# Antibody Fv design against a bacterial carboxymuconolactone decarboxylase-like domain-containing protein

Target sequence: MPANDPYSAIYEELIGFVPPRIQHRIRVGLETDPELLEVVEKVREKAMYPDCFDTKTAQLILFAVLISHISPASEYHARGAVRAGATKEELHAVAGLAFLFRGLPAFNLAAEMINKIFDEGSQRDT

Starting Fv: VH: QVQLVQSGAEVKKPGASVKVSCKAFGYNFTTSNIHWVRQAPGQGLEWVGWIVIFPSDTRYAQKFQGRVTMTRDTSISTAYMELSRLRSDDTAVYYCARFNLQHILLGLDYWGQGTMVTVSS VL: DIQMTQSPSSVSASVGDRVTIACQASQSVSDYLNWYQQRPGKAPQLLIYKASRLQSGVPSRFSGSGSGTDFTLTINSLQPEDFATYYCQQSRFLPRTFGGGTKLEIK

The two are predicted to dock like this:
């Protein structure tokens, strides 16, 4: 459900939707402490989109970090990476890097996310 | 070199539809979104909407909701905007413009040459 | 919708002059403010994004400033190719909205 708030549009443009957990954080923040929400979103923007990395590189790194935490938020960053030009091969290579230090649970999560994203794209384009 | 090339001028009667194309060159089409912006003769710029190229998703300004459809064909790197139930006040130059997903803090960095749509009774 | 008000609507200036164009948003857009240049008969071209960052290839005589509701585009040492219409655009809210434009004319 798109809201015309100042924070949602970037997620929609970057990944095609606003993830439910992020919708909750934005809503609670707007209702409770809009100043804190503003600061949090500025810090996220600054850290996530540094001038020294293109978006693809930053999203691939975040994918590696989040699969290593076994976080379902890894999906957002895989989608962001693909939309910024990452290939299936690149995502799989990142999964292999995470595997070296986090083991098969990270690799299994990554593989699930990769298949989910590329199976969707294949169905829509055929 | 990044380039957006649009289809040619169109003359339509009120009530008709128009479909404008925007073909992308010089970059991976799926790493960007396409915005559509129009400009009535002698007037300023008005945002019509965007299409997220992959996966496909759209947002339209409310004034166009129900009359505009944005689509794309990734196999030929082309975005489309179709505007239906045309009125004389839809007469404008329609631009496509790129939002680069690899540098999401940028504005609309490359624009097509524009397509003049004239709606006359 | 966020109203974007530009002033002045037109300005006459000479080559070498310093020109300042103002843009005001009806509510805070933070630093999500872009500036475009449109030469007669041409598509707009991006000059400034995020209020103050120069797009690649844009001469350093262009600068942008502001945050929140009040923004300024400055052109130092005006050149013949700078005579055009300039638009601000907010990118914080949907729909995206543009200012009414400022036409910069040769004196």
């Amino acid at each position: 459900m798109p809201a015309n708030d100042p924070y949602s549009a970037i997620y929609e443009e970057l990944i095609g939707f606003v993830p439910p957990r992020i919708q909750h954080r934005i809503r609670v923040g707007l209702e409770t402490d809009p100043e804190l929400l503003e600061v949090v979103e500025k810090v996220r923007e600054k850290a996530m989109y540094p001038d020294c990395f293109d978006t693809k590189t930053a999203q691939l790194i975040l994918f590696a970090v989040l699969i290593s935490h076994i976080s379902p938020a890894s999906e957002y960053h895989a989608r962001g990476a693909v939309r910024a030009g990452a290939t299936k091969e690149e995502l799989h290579a990142v999964a292999g890097l995470a595997f070296l230090f986090r083991g098969l649970p990270a690799f299994n999560l990554a593989a699930e996310m990769i298949n989910k994203i590329f199976d969707e794209g294949s169905q829509r384009d055929t | 070199q990044v380039q957006l090339v649009q289809s040619g001028a169109e003359v339509k009667k009120p009530g008709a539809s128009v479909k404008v194309s925007c073909k992308a060159f010089g970059y991976n089409f799926t790493t960007s979104n396409i915005h559509w912006v129009r400009q009535a003769p002698g007037q300023g710029l008005e945002w019509v909407g965007w299409i997220v190229i992959f996966p496909s998703d759209t947002r339209y300004a409310q004034k166009f909701q129900g009359r505009v459809t944005m689509t794309r064909d990734t196999s030929i790197s082309t975005a489309y905007m179709e505007l239906s139930r045309l009125r004389s006040d839809d007469t404008a130059v329609y631009y496509c413009a790129r939002f680069n997903l690899q540098h999401i803090l940028l504005g609309l960095d490359y624009w097509g040459q524009g397509t003049m749509v004239t709606v006359s009774s | 919708d966020i109203q974007m008000t530009q002033s002045p609507s037109s300005v006459s200036a000479s080559v070498g002059d310093r020109v300042t164009i103002a843009c005001q948003a009806s509510q805070s857009v933070s630093d999500y403010l872009n500036w475009y240049q449109q030469r007669p008969g041409k598509a707009p071209q991006l000059l400034i994004y995020k209020a103050s960052r120069l797009q690649s290839g844009v001469p350093s005589r262009f600068s942008g400033s502001g945050s929140g509701t009040d923004f300024t585009l400055t052109i130092n040492s005006l050149q013949p190719e700078d005579f055009a219409t300039y638009y601000c655009q907010q990118s914080r809210f949907l729909p995206r909205t543009f200012g009414g434009g400022t036409k910069l004319e040769i004196k």

Binder residues carry H: for the heavy chain or L: for the light chain, and target residues have no prefix. Numbering is sequential along each chain. All structures and binding outcomes here are computed predictions, not measurements.

The site spans helices and loops and is largely acidic, presenting E12, E13, E38, E45, D51, D54 and D125. K42 and R83 add positive charge, while P6, A9, L14, Y49, V82 and A84 offer nonpolar surface.

## Step 1: H:N33H and H:W50H

H:N33 hydrogen-bonds to the E13 backbone, and H:W50 lies against E12 and E13. Judged against the starting design, histidine at both positions confers diminished predicted binding. No reliable pose emerges to show which mutation is responsible, and both are dropped.

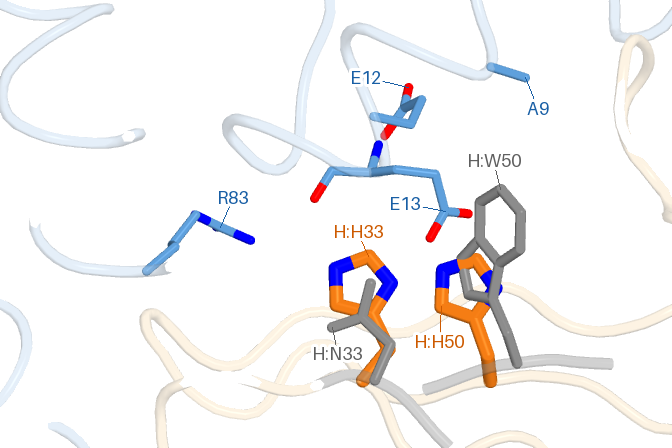
H:N33H and H:W50H near A9, E12, E13 and R83, with old side chains gray, new ones orange and target residues blue. Only one of the repeated predictions is pictured each time, with dashes for its possible hydrogen bonds; the text goes by what most predictions agree on, which may be fewer bonds.

## Step 2: H:H35K

H:H35, in CDR-H1, hydrogen-bonds to E13. The lysine variant is expected to bind on par with the starting design, which stays. Lysine forms a salt bridge with E13, but other contacts shift, and lost hydrogen bonds at H:N33 and H:F54 may offset the gain.

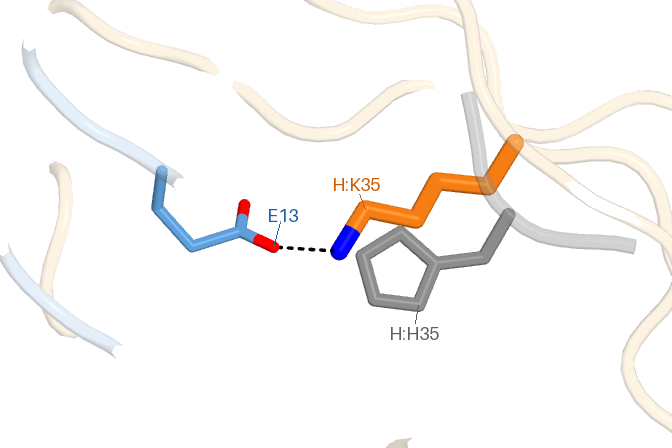
H:H35K beside E13.

## Step 3: H:V52A, H:H103R and L:F93Y

H:V52 rests on R83, H:H103 on D54 and L:F93 on P6. Together the mutations make predicted binding stronger, giving a new best design so far.

H:A52 only grazes R83, H:R103 hydrogen-bonds to the D51 backbone, and L:Y93 covers N4, D5 and P6. Arginine plausibly suits the acidic loop around D51, but no mutation can be credited alone.

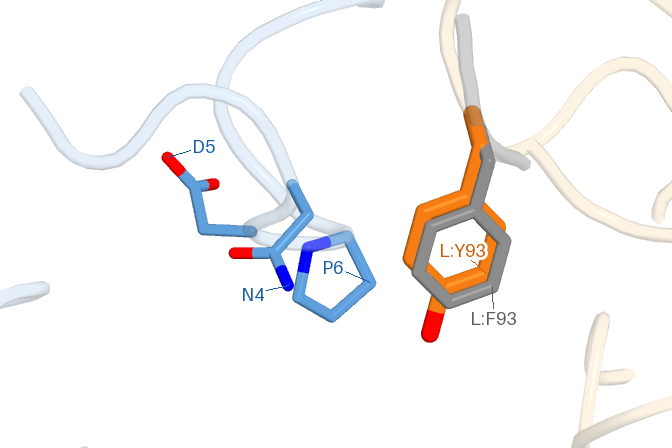
L:F93Y beside N4, D5 and P6.

## Step 4: L:Y32N

L:Y32, in CDR-L1, lies against E45 and hydrogen-bonds to it. The asparagine variant's modelled affinity is far lower than that of the best design so far. L:N32 holds no stable target contact, probably because it is too short to reach E45.

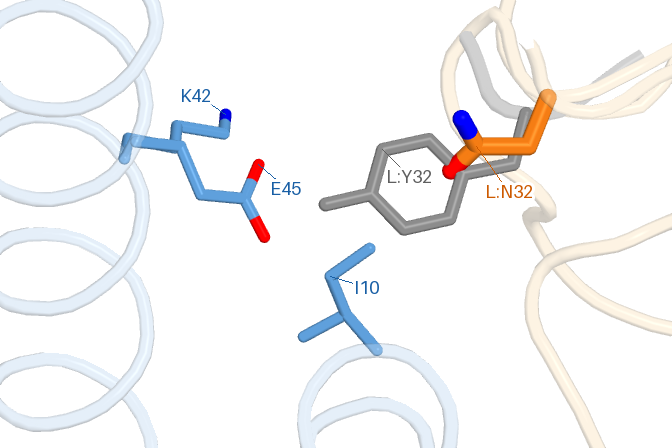
L:Y32N with I10, K42 and E45.

## Step 5: H:A52W

H:A52, in CDR-H2, makes only glancing contact with R83. The predicted change in binding with tryptophan is a large decrease. The pose is uncertain, but a space that accepts valine or alanine may be too tight for an indole ring.

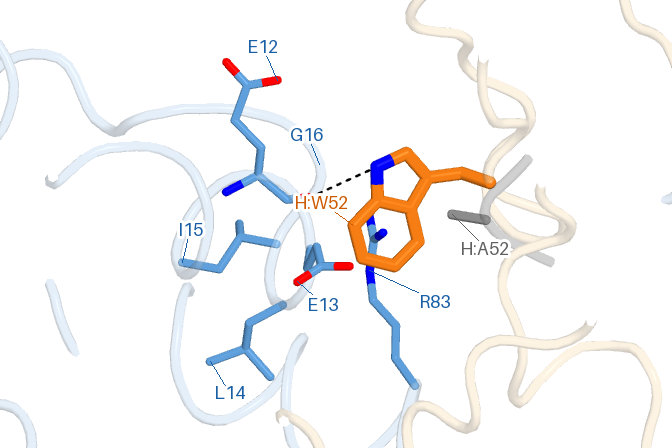
H:A52W with E12 through G16 and R83.

## Step 6: H:F54I, H:R103V and H:L106I

H:F54 contacts V82 and G121, H:R103 bonds to the D51 backbone, and H:L106 touches I10. Judged against the best design so far, the trio confers greatly diminished predicted binding. No dependable pose results. Valine cannot replace arginine's side-chain hydrogen bond, and the β-branched residues may strain the loops, but these effects cannot be separated.

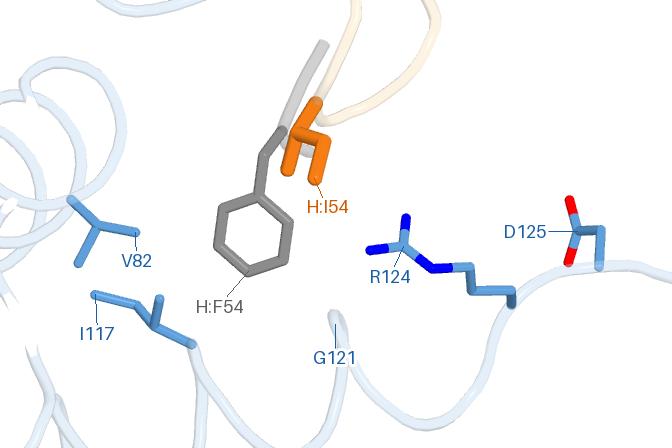
H:F54I with V82, I117, G121, R124 and D125.

## Step 7: L:Y93I

L:Y93, in CDR-L3, lies across N4, D5 and P6. The isoleucine variant is expected to bind far more weakly than the best design so far. The complex cannot be placed reliably, so contacts offer no explanation. Branching next to the backbone may fit this loop poorly.

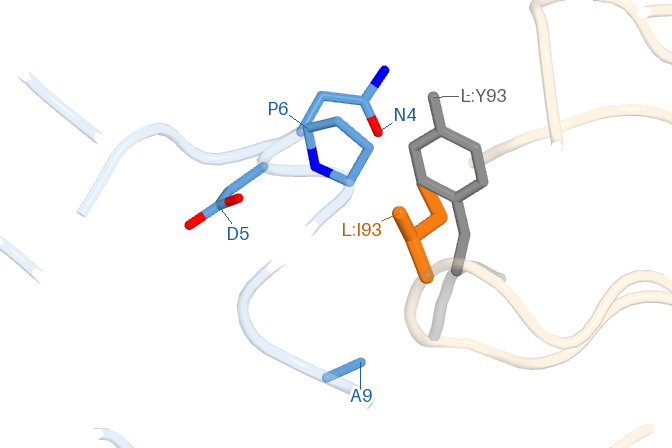
L:Y93I near N4, D5, P6 and A9.

## Step 8: L:D31T and L:L94I

L:D31 forms a salt bridge with K42 while sitting near the like-charged E45, and L:L94 touches A9. The mutations make predicted binding weaker.

L:I94 still meets A9, whereas L:T31 has no lasting target contact. Losing the bridge may cost more than easing the repulsion gains, though isoleucine could also contribute.

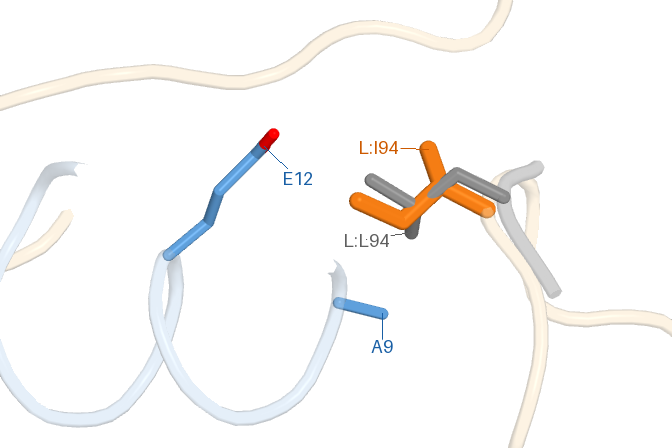
L:L94I beside A9 and E12.

## Step 9: H:F99T and H:L106M

In CDR-H3, H:F99 packs against E13 and L14, and H:L106 against I10. This variant's computed affinity is far lower than that of the best design so far. With no trustworthy pose, a cavity left by the missing ring is only a plausible cause, and methionine may share the blame.

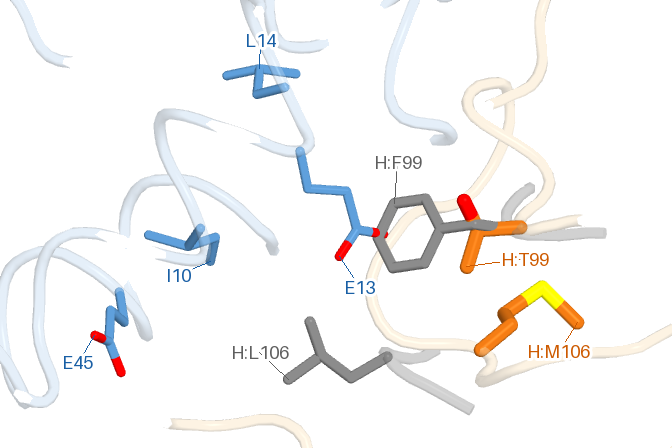
H:F99T and H:L106M with I10, E13, L14 and E45.

## Step 10: L:Y32K and L:Y93F

L:Y32 hydrogen-bonds to E45, and L:Y93 covers N4 through P6. The predicted change in binding is an increase over the step 3 design, and both mutations carry forward.

L:K32 forms a salt bridge with E45, while the restored L:F93 touches the same residues as tyrosine did. The new charge pair is the likelier cause, although it is not tested alone.

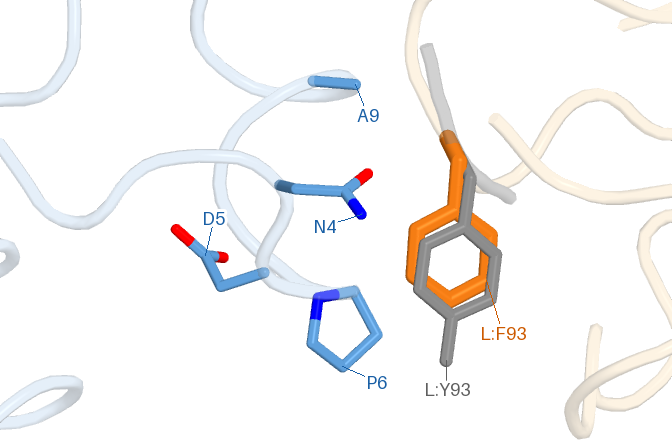
L:Y93F near N4, D5, P6 and A9.

## Step 11: H:T31S and H:F99Y

H:T31 rests on A84, and H:F99 on E13 and L14. Judged against the best design so far, the pair confers diminished predicted binding.

H:S31 adds hydrogen bonds to the R83 and G85 backbone. H:Y99 bonds to E13 but leaves L14, and H:H35 loses its own bond to E13. The new hydroxyl may simply displace an existing partner at the expense of packing, though the serine's share is unknown.

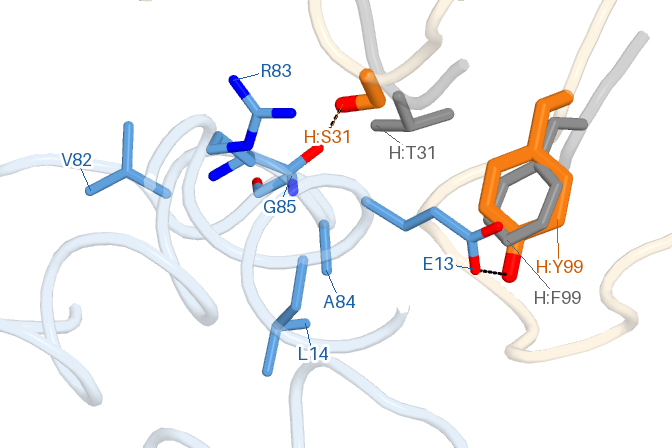
H:T31S and H:F99Y with E13, L14 and V82 through G85.

## Step 12: H:P55G

H:P55, in CDR-H2, only brushes R83, G121 and R124. The glycine variant's modelled affinity is higher, and it becomes the best design so far.

Glycine itself hardly meets R83, but neighbouring H:F54 now packs against that residue. A freer backbone probably lets the loop settle the ring there.

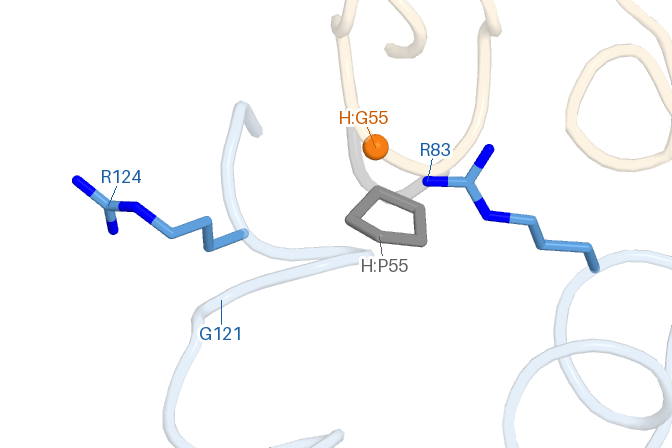
H:P55G near R83, G121 and R124.

## Step 13: L:F93P

L:F93 lies over N4, D5 and P6. The proline variant is expected to bind about as well as the best design so far, and phenylalanine stays.

Proline only skims D5, P6 and A9, while H:L106 regains I10. An aromatic ring thus seems dispensable here, perhaps because proline supports a suitable loop shape.

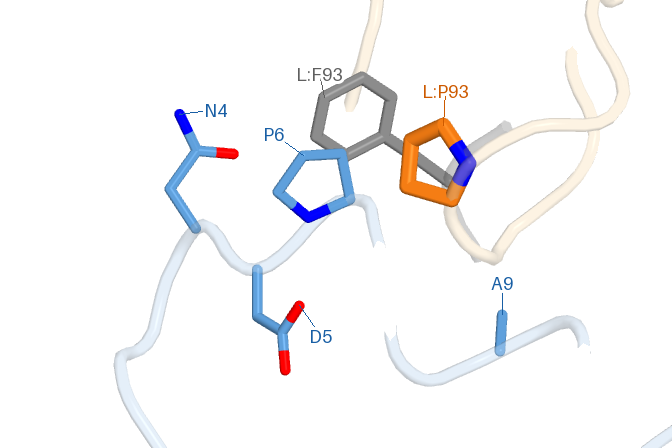
L:F93P with N4, D5, P6 and A9.

## Step 14: H:D57N and L:K32Y

H:D57 forms a salt bridge with R83, as L:K32 does with E45. The mutations make predicted binding weaker.

H:N57 hydrogen-bonds to R83 and the E12 backbone, and L:Y32 resumes its earlier contacts with E45. Neutral hydrogen bonds appear to be a poorer substitute for at least one of the charge pairs.

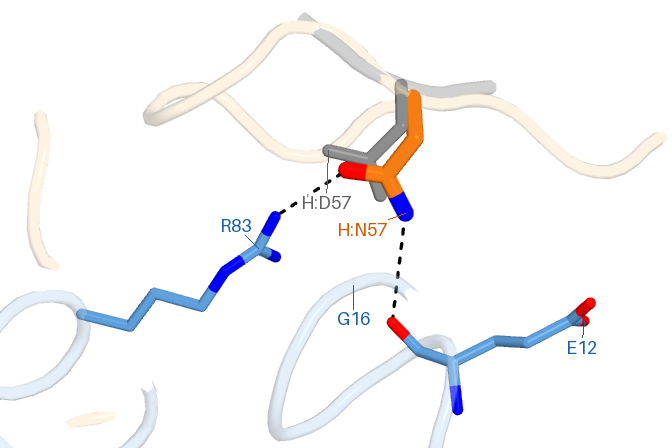
H:D57N with E12, G16 and R83.

## Step 15: H:F54N, H:D57W and H:L101V

H:F54 packs against V82 and R83, and H:D57 pairs with R83. H:L101 touches L14 and R83 while its backbone bonds to T55. The predicted change in binding is a large decrease.

H:N54 keeps only faint contact. H:W57 meets I15, G16, R83 and the E12 backbone but cannot form the salt bridge. H:V101 retains T55 and R83 and adds A84, yet both it and H:F99 leave L14. Lost charge pairing and lost packing may both contribute.

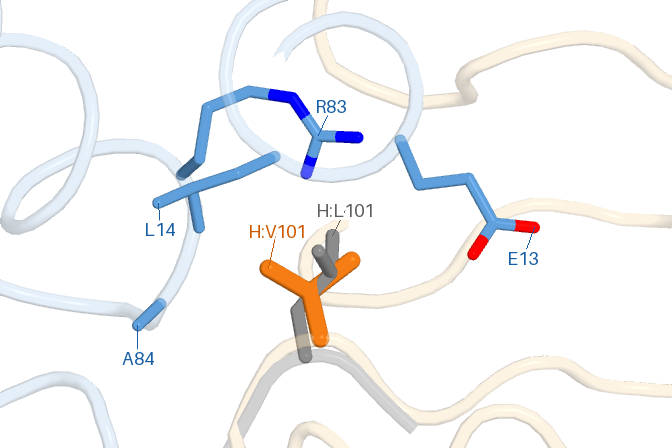
H:L101V with E13, L14, R83 and A84.

## Final design: H:V52A, H:P55G, H:H103R and L:Y32K

The step 12 design is the best overall, with a confidently modelled interface and far stronger predicted binding than the start.

Final Fv: VH: QVQLVQSGAEVKKPGASVKVSCKAFGYNFTTSNIHWVRQAPGQGLEWVGWIAIFGSDTRYAQKFQGRVTMTRDTSISTAYMELSRLRSDDTAVYYCARFNLQRILLGLDYWGQGTMVTVSS VL: DIQMTQSPSSVSASVGDRVTIACQASQSVSDKLNWYQQRPGKAPQLLIYKASRLQSGVPSRFSGSGSGTDFTLTINSLQPEDFATYYCQQSRFLPRTFGGGTKLEIK

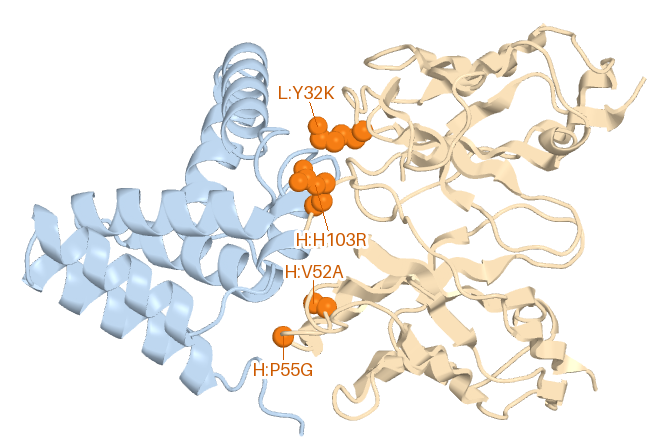
The final complex, with the target pale blue, the binder pale orange and side chains that differ from the start as orange spheres.

## What this target wants

The predictions favor long, basic side chains facing the acidic surface: L:K32 at E45, L:R92 at E38, L:R96 at E13, H:R59 at E12, H:R72 at D125, and L:R53 and H:R103 around D51. R83 takes an acidic partner, H:D57. Several of these pairings are seen in the models but never varied.

Around the charges, the favored design places H:W50 against E12 and E13, H:F54 against V82 and R83, and hydrophobic H:F99, H:L101 and H:I104 against L14. H:N33 and H:H35 hydrogen-bond to E13, and the CDR-H3 backbone holds T55. CDR-H2 does best with a small residue at H:52 and glycine at H:55, while L:93 accepts an aromatic ring or proline.

The predictions argue most directly against tryptophan at H:52, asparagine at L:32 and isoleucine at L:93. Combined mutations also suggest keeping the rings at H:50, H:54 and H:99 and the aspartates at L:31 and H:57. A new polar contact brings no predicted gain in the variants where it comes at the cost of established ones.